# Substitutions in a nanobody designed against a DUF2007 protein

The target was a DUF2007 domain-containing protein from Eubacteriales, possibly a single domain of it.

Target sequence: MTQYCNRCCLPFDGECCPVCGRKNAKQIGPNDLCFLTEKEQLWSGMLADVLNQQKIPFVQKNVFGAGMAMKIGLMNERIRFYVFYGHLAEAKMIVDELFSPLSEE

Starting nanobody: EVQLVESGGGLVQAGESLRLSCAASGSDSEPSFSGWYRQPPGKQREGVAAISGYGRTPYAESVKGRFAISKANAKNTVYLQMNSLRPEDTAVYYCKVIIGSKFYWGQGTQVTVSS

Computed backbone of the complex, before any changes:
């Protein structure tokens, strides 16, 4: 039985979210928004292009460090991607194919 | 049915250049992704360069400034221009494309750079 942590936007099995440790009472549904991956700005554009062309809806969220707005050439910006659970397996396969350096045996 | 044909590999000396080609046939859909990967001897396959359907071109840090990816949409062909080749660039180079919802790999082409 797969649960959903609405704080971390993660599906999980078991009693507690593996990231924040909190218990959630909600079973996951296909429209729950799930964390997919986090990429620096260069690679996030590639991922967004592929997801758009595959017609997988997604949400991006910038994650800024304290100095991010102040200097030309400071590249601390990271982009978090989220997809609905109904697309999560498909989206994970795309991320793995794009960024994984290894196929097992 | 989509088929990928890679070409342009070979044996060269350090500092020389090669141009790899990967031609896709059997689809009228534009790829959402075209990319080059390489497998050095005894190592795991790694990404080298990619080009999106919108023209973004990320590169692995080890090849940035030396390699250039491009495509010819009318030919369904992606190219990898490899300049200032080094012995550590020795690998089998594979192209990968995503067309529709399917991933396709080429058969690989050997690039060997002697010092």
């Amino acid at each position: 039985m797969t649960q959903y942590c609405n704080r971390c936007c993660l599906p999980f099995d078991g009693e507690c979210c593996p990231v924040c440790g909190r218990k959630n009472a909600k079973q996951i549904g296909p429209n729950d928004l799930c964390f997919l991956t986090e990429k620096e700005q260069l690679w996030s554009g590639m991922l967004a292009d592929v997801l758009n062309q595959q017609k997988i809806p997604f949400v991006q969220k910038n994650v800024f460090g304290a100095g991010m707005a102040m200097k030309i050439g400071l590249m601390n910006e990271r982009i978090r991607f989220y997809v609905f659970y109904g697309h999560l397996a498909e989206a994970k396969m795309i991320v793995d194919e794009l960024f994984s350096p290894l196929s097992e045996e | 049915e989509v088929q990928l044909v890679e070409s342009g590999g070979g044996l060269v000396q350090a500092g020389e250049s090669l141009r790899l080609s990967c031609a896709a046939s059997g689809s009228d859909s534009e790829p959402s992704f075209s990319g080059w990967y390489r497998q050095p001897p005894g190592k795991q396959r790694e990404g080298v360069a990619a080009i999106s359907g919108y023209g973004r071109t990320p590169y692995a840090e080890s090849v940035k400034g030396r390699f250039a990816i491009s495509k010819a949409n009318a030919k369904n062909t992606v190219y990898l221009q490899m300049n200032s080749l080094r012995p550590e660039d020795t690998a089998v180079y594979y192209c990968k494309v995503i067309i529709g919802s399917k991933f396709y790999w080429g058969q690989g082409t050997q690039v060997t750079v002697s010092s």

Residues are numbered sequentially along each chain, not by an antibody scheme. All structures and outcomes here were computed, not measured.

The starting design sat against a mostly helical surface. In CDR1, Phe33 packed on the target's Met46, Val50 and Leu98, and Ser32 on its Gln53. From CDR2, Ser52, Tyr54 and Arg56 gathered around the target's Asp49, while Pro58 lay against its Trp43 and Met46. In CDR3, Lys96 formed a salt bridge with target Glu97, Phe103 rested on target Ile94 and Glu97, and the Gly100 backbone hydrogen-bonded to target Gln54. Framework Tyr37 hydrogen-bonded to the target backbone at Glu97 and Leu98.

Each trial modified the working design, the best so far, and was compared with it.

## Trial 1: P31G

Pro31, in CDR1, had no lasting contact with the target. Replacing it with glycine left predicted affinity essentially unchanged. Gly31 made no stable contact either, and any added loop flexibility seemed to matter little. Proline stayed.

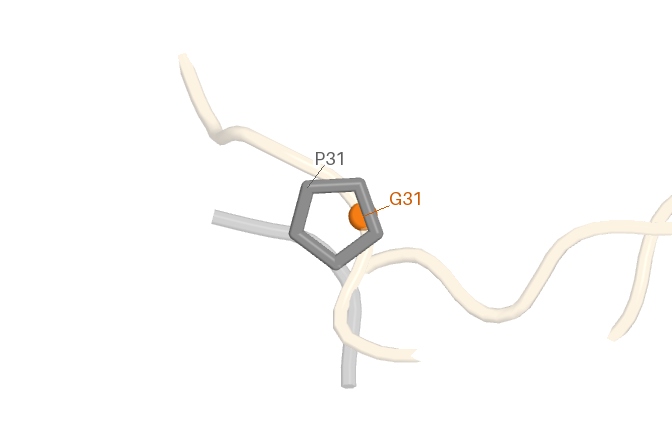
Close-up of P31G, with the old side chain gray and the new orange; target residues, blue in these views, are too distant to appear. Here and below, any dashes link polar atoms that lie close in one sampled model; only those that persist from model to model count as bonds in the text.

## Trial 2: F33L+R56Y

Binder Phe33 covered the target's Met46, Val50 and Leu98. Binder Arg56 formed a salt bridge with target Asp49, lay against Gly45 and hydrogen-bonded to its backbone. Substituting both brought a predicted loss, and the pair was dropped. The variant had no reliable pose; reduced hydrophobic cover, the missing charge or both could have been responsible.

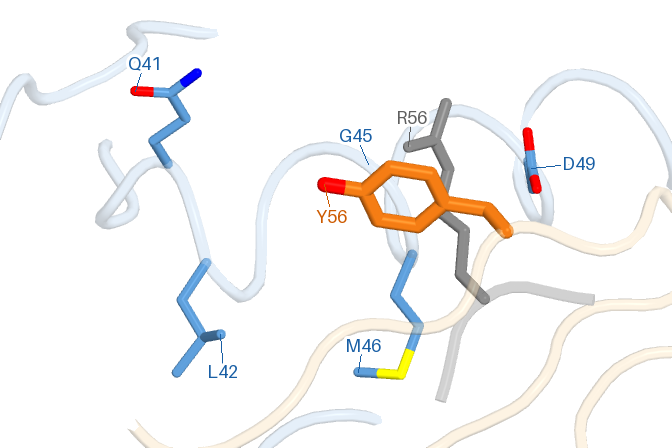
R56Y with target Gln41, Leu42, Gly45, Met46 and Asp49.

## Trial 3: I98L

Ile98, in CDR3, only grazed the target's Val50, Gln54 and Leu98. With leucine there, the design was a better predicted binder and became the working design. The new side chain packed on target Gln54, and binder Phe103 gained contact with target Leu98. Leucine branches farther from the backbone than isoleucine, which may have allowed a closer fit.

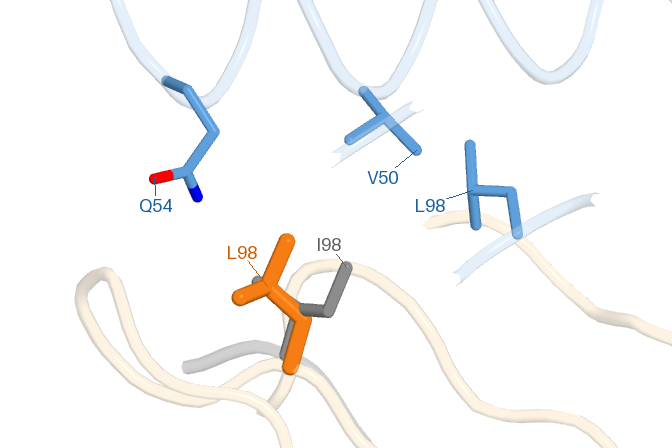
I98L with target Val50, Gln54 and Leu98.

## Trial 4: F103H

Phe103, in CDR3, now rested on the target's Glu97 and Leu98. Histidine made the nanobody far less likely to bind, by the model, and was rejected. No dependable pose emerged. The smaller, more polar ring was probably a poor partner for the nonpolar parts of those residues.

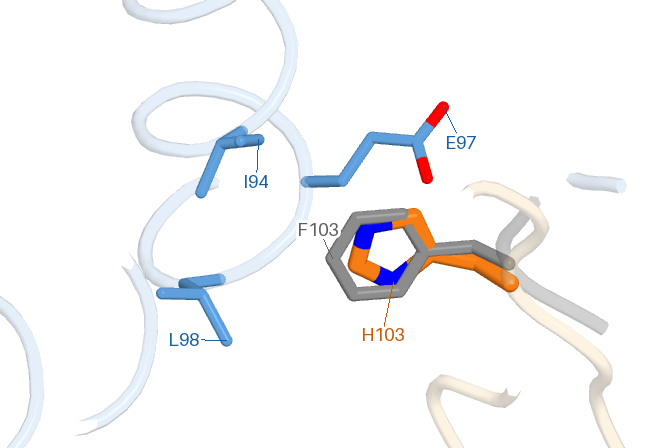
F103H with target Ile94, Glu97 and Leu98.

## Trial 5: R56Y+F103V

This trial replaced binder Arg56, the partner of target Gly45 and Asp49, and binder Phe103, which lay on target Glu97 and Leu98. Predicted affinity fell sharply, so neither substitution was kept. The model could not place the variant confidently. Tyrosine lacks arginine's charge and valine lacks phenylalanine's reach, but their effects could not be separated.

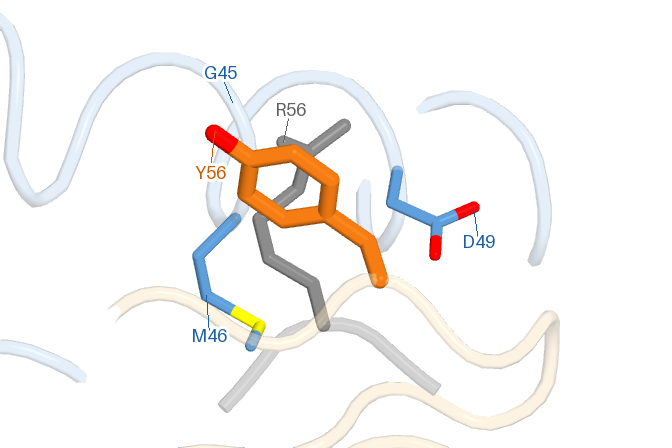
R56Y with target Gly45, Met46 and Asp49.

## Trial 6: S52H

Ser52, in CDR2, packed against the target's Met46 and Asp49 and hydrogen-bonded to the latter. Histidine produced a large predicted loss, and serine remained. The variant lacked a trustworthy pose, suggesting that a ring was too bulky where a short hydroxyl side chain had fitted.

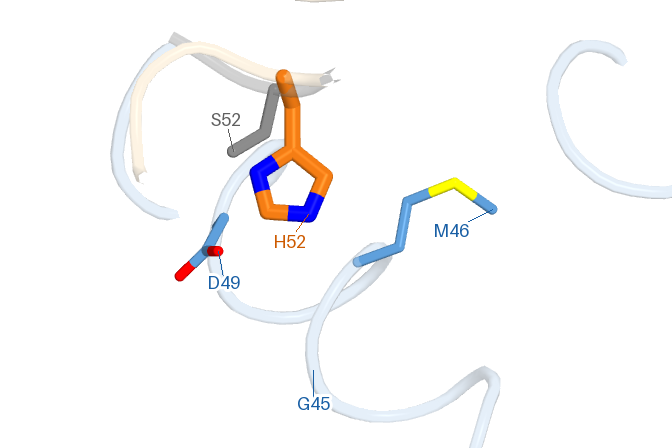
S52H with target Gly45, Met46 and Asp49.

## Trial 7: R56D

Binder Arg56, which engaged target Gly45 and Asp49, was changed on its own to aspartate. The result was a poorer predicted binder and was set aside. Its pose was uncertain. Aspartate could not supply the salt bridge, and its negative charge probably repelled Asp49.

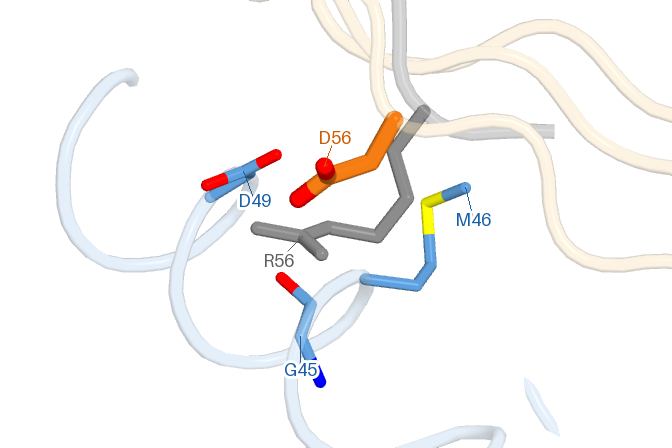
R56D with target Gly45, Met46 and Asp49.

## Trial 8: F33L

Binder Phe33, lying across target Met46, Val50 and Leu98, was replaced by leucine alone. Predicted affinity fell steeply, and phenylalanine was retained. No convincing pose was found. Hydrophobicity alone was apparently insufficient: this patch seemed to need a broad aromatic face.

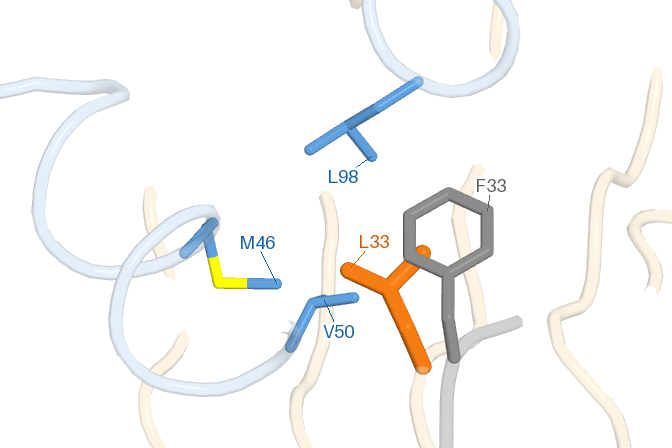
F33L with target Met46, Val50 and Leu98.

## Trial 9: F103Y

Tyrosine added a hydroxyl to binder Phe103, the ring against target Glu97 and Leu98. The variant was a much poorer predicted binder and was discarded. It had no well-defined pose. The hydroxyl may have crowded the site or been buried without a partner; together with histidine, it suggested little tolerance for polar rings.

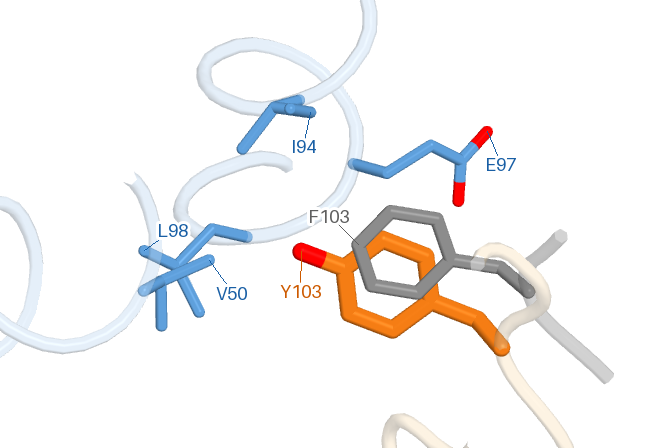
F103Y with target Val50, Ile94, Glu97 and Leu98.

## Trial 10: F33W+Y59S

Binder Phe33 covered target Met46, Val50 and Leu98, whereas Tyr59, in CDR2, only brushed target Leu42 and Trp43. Substituting both gave a predicted gain, and this became the working design.

Trp33 covered the same patch, and Ser59 remained marginal. Binder Tyr37 gained a hydrogen bond to the target's Glu97 backbone and binder Lys96 packed on that glutamate, while binder Ser52 lost contact with target Met46. The larger indole may have covered the patch more fully, but neither substitution was tested alone.

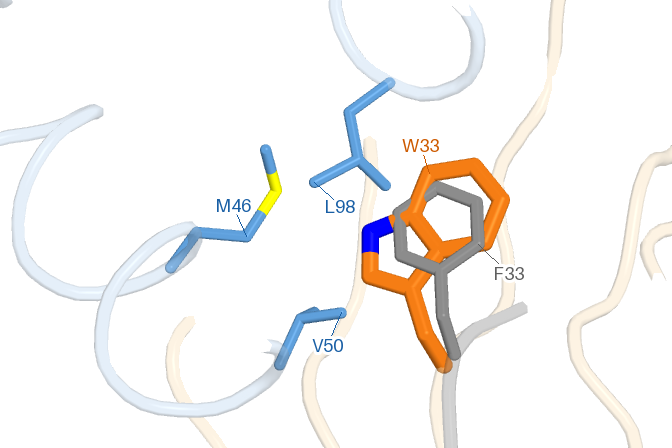
F33W with target Met46, Val50 and Leu98.

## Trial 11: S32A+W33F

Binder Ser32 now made only glancing contact with target Gln53 and Gln54, and binder Trp33 lay on target Met46, Val50 and Leu98. With both replaced, the nanobody was less likely to bind, by the model, so the working design stood. Ala32 packed on Gln53, Phe33 kept tryptophan's partners, and binder Ser52 regained target Met46. These contacts did not explain the loss, which either substitution might have caused.

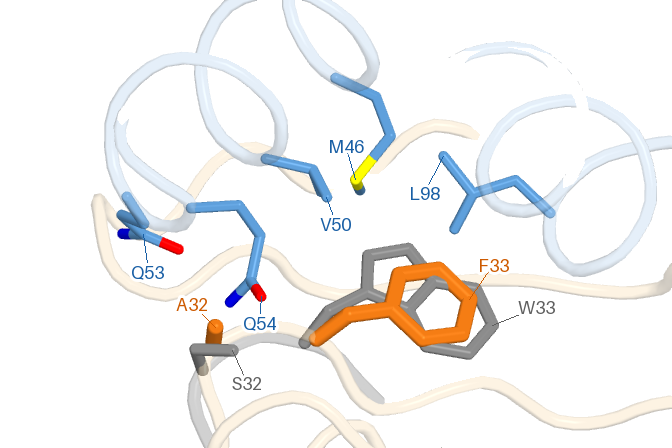
W33F and S32A with target Met46, Val50, Gln53, Gln54 and Leu98.

## Trial 12: S32A

Binder Ser32, at the edge of target Gln53 and Gln54, was next changed to alanine alone. Predicted affinity fell, and serine was kept.

Ala32 again packed on Gln53, and binder Gly47 gained a backbone hydrogen bond with target Pro101. However, binder Tyr37 lost its bond to the target's Leu98 backbone, and binder Pro58 lost contact with target Leu42. Removing the hydroxyl may have shifted how the nanobody sat. The cost of S32A left tryptophan's own contribution unresolved.

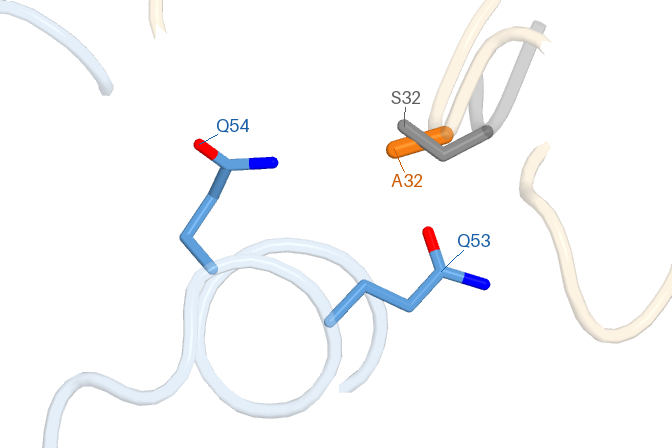
S32A with target Gln53 and Gln54.

## Trial 13: L98I+F103L

In CDR3, Leu98 touched target Gln54, and Phe103 touched target Glu97 and Leu98. Substituting both caused a large predicted loss, and neither change was carried forward. The model settled on no reliable pose. Reversing the gain of trial 3 probably contributed, and losing the aromatic ring may have compounded it.

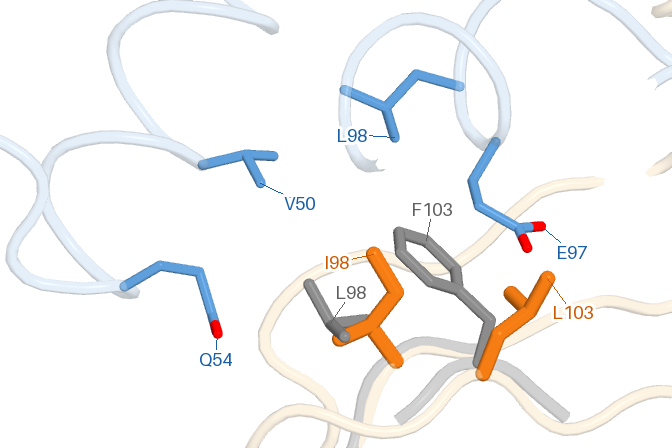
F103L and L98I, laid onto the earlier design's pose, with target Val50, Gln54, Glu97 and Leu98.

## Trial 14: F103W

Binder Phe103, against target Glu97 and Leu98, was enlarged to tryptophan. The variant was far less likely to bind, by the model, and was abandoned. Trp103 nevertheless kept both partners, and binder Ser52 regained target Met46, so the contacts offered no explanation. The site may have required phenylalanine's particular size and nonpolar character.

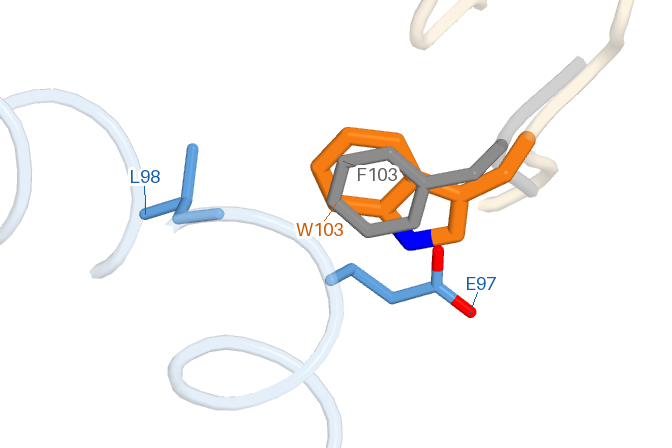
F103W with target Glu97 and Leu98.

## Trial 15: S52T

Binder Ser52 packed on target Asp49 and hydrogen-bonded to it. With threonine, predicted affinity rose, and the variant became the working design. Thr52 preserved both interactions and also packed on target Met46. Its extra methyl group probably filled a small space that could not accommodate histidine.

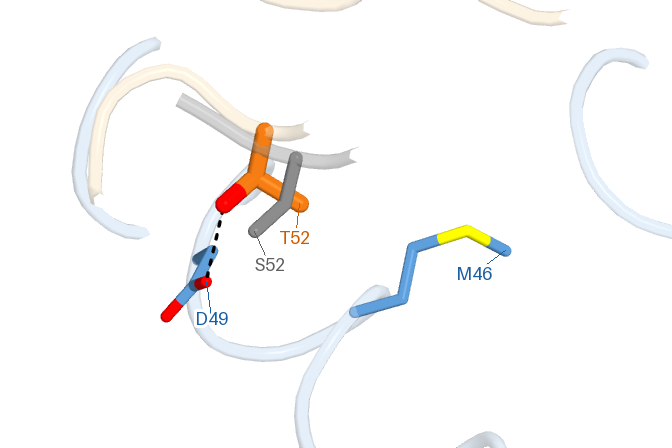
S52T with target Met46 and Asp49.

## Trial 16: L98F

The binder's Leu98, resting on target Gln54, was changed to phenylalanine. This gave a predicted loss, so leucine stayed. Phe98 reached target Val50 and Ile94 as well as Gln54, and binder Trp105 gained contact with target Glu104. The added contacts did not account for the result, though the ring may have strained local packing.

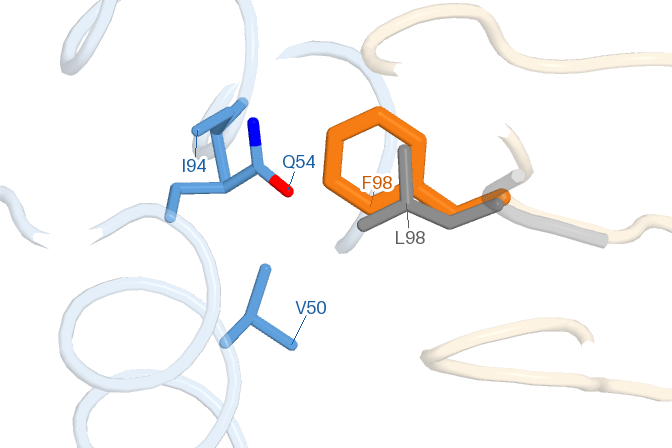
L98F with target Val50, Gln54 and Ile94.

## The resulting design

The best design came from trial 15 and carried F33W+S52T+Y59S+I98L. It was a far better predicted binder than the starting nanobody, with a moderately confident modelled interface.

Final sequence: EVQLVESGGGLVQAGESLRLSCAASGSDSEPSWSGWYRQPPGKQREGVAAITGYGRTPSAESVKGRFAISKANAKNTVYLQMNSLRPEDTAVYYCKVLIGSKFYWGQGTQVTVSS

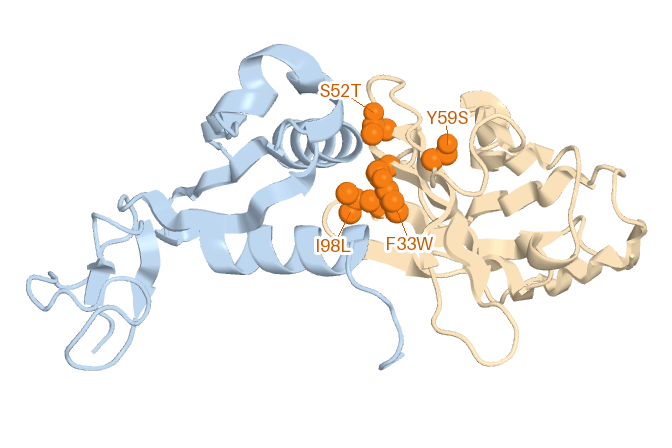
The final complex, with the target pale blue, the binder pale orange and side chains differing from the start as orange spheres.

## What this target wants from a binder

The predictions favored a large aromatic side chain at binder position 33, over target Met46, Val50 and Leu98; the best design had tryptophan, introduced together with Ser59. Beside target Asp49, they favored a small hydroxyl-bearing residue at 52, preferably threonine, and a positively charged arginine at 56. In CDR3, they preferred leucine at 98, against target Gln54, and phenylalanine at 103, against target Ile94, Glu97 and Leu98. Binder Tyr37, Tyr54, Pro58, Lys96 and Gly100 also carried contacts but were never varied.

The predictions argued against alanine at binder position 32, leucine at 33, histidine at 52, aspartate at 56, isoleucine or phenylalanine at 98, and every replacement tried at 103, although valine and leucine there were tested only in pairs. Overall, they rewarded well-matched size and polarity more reliably than additional contacts.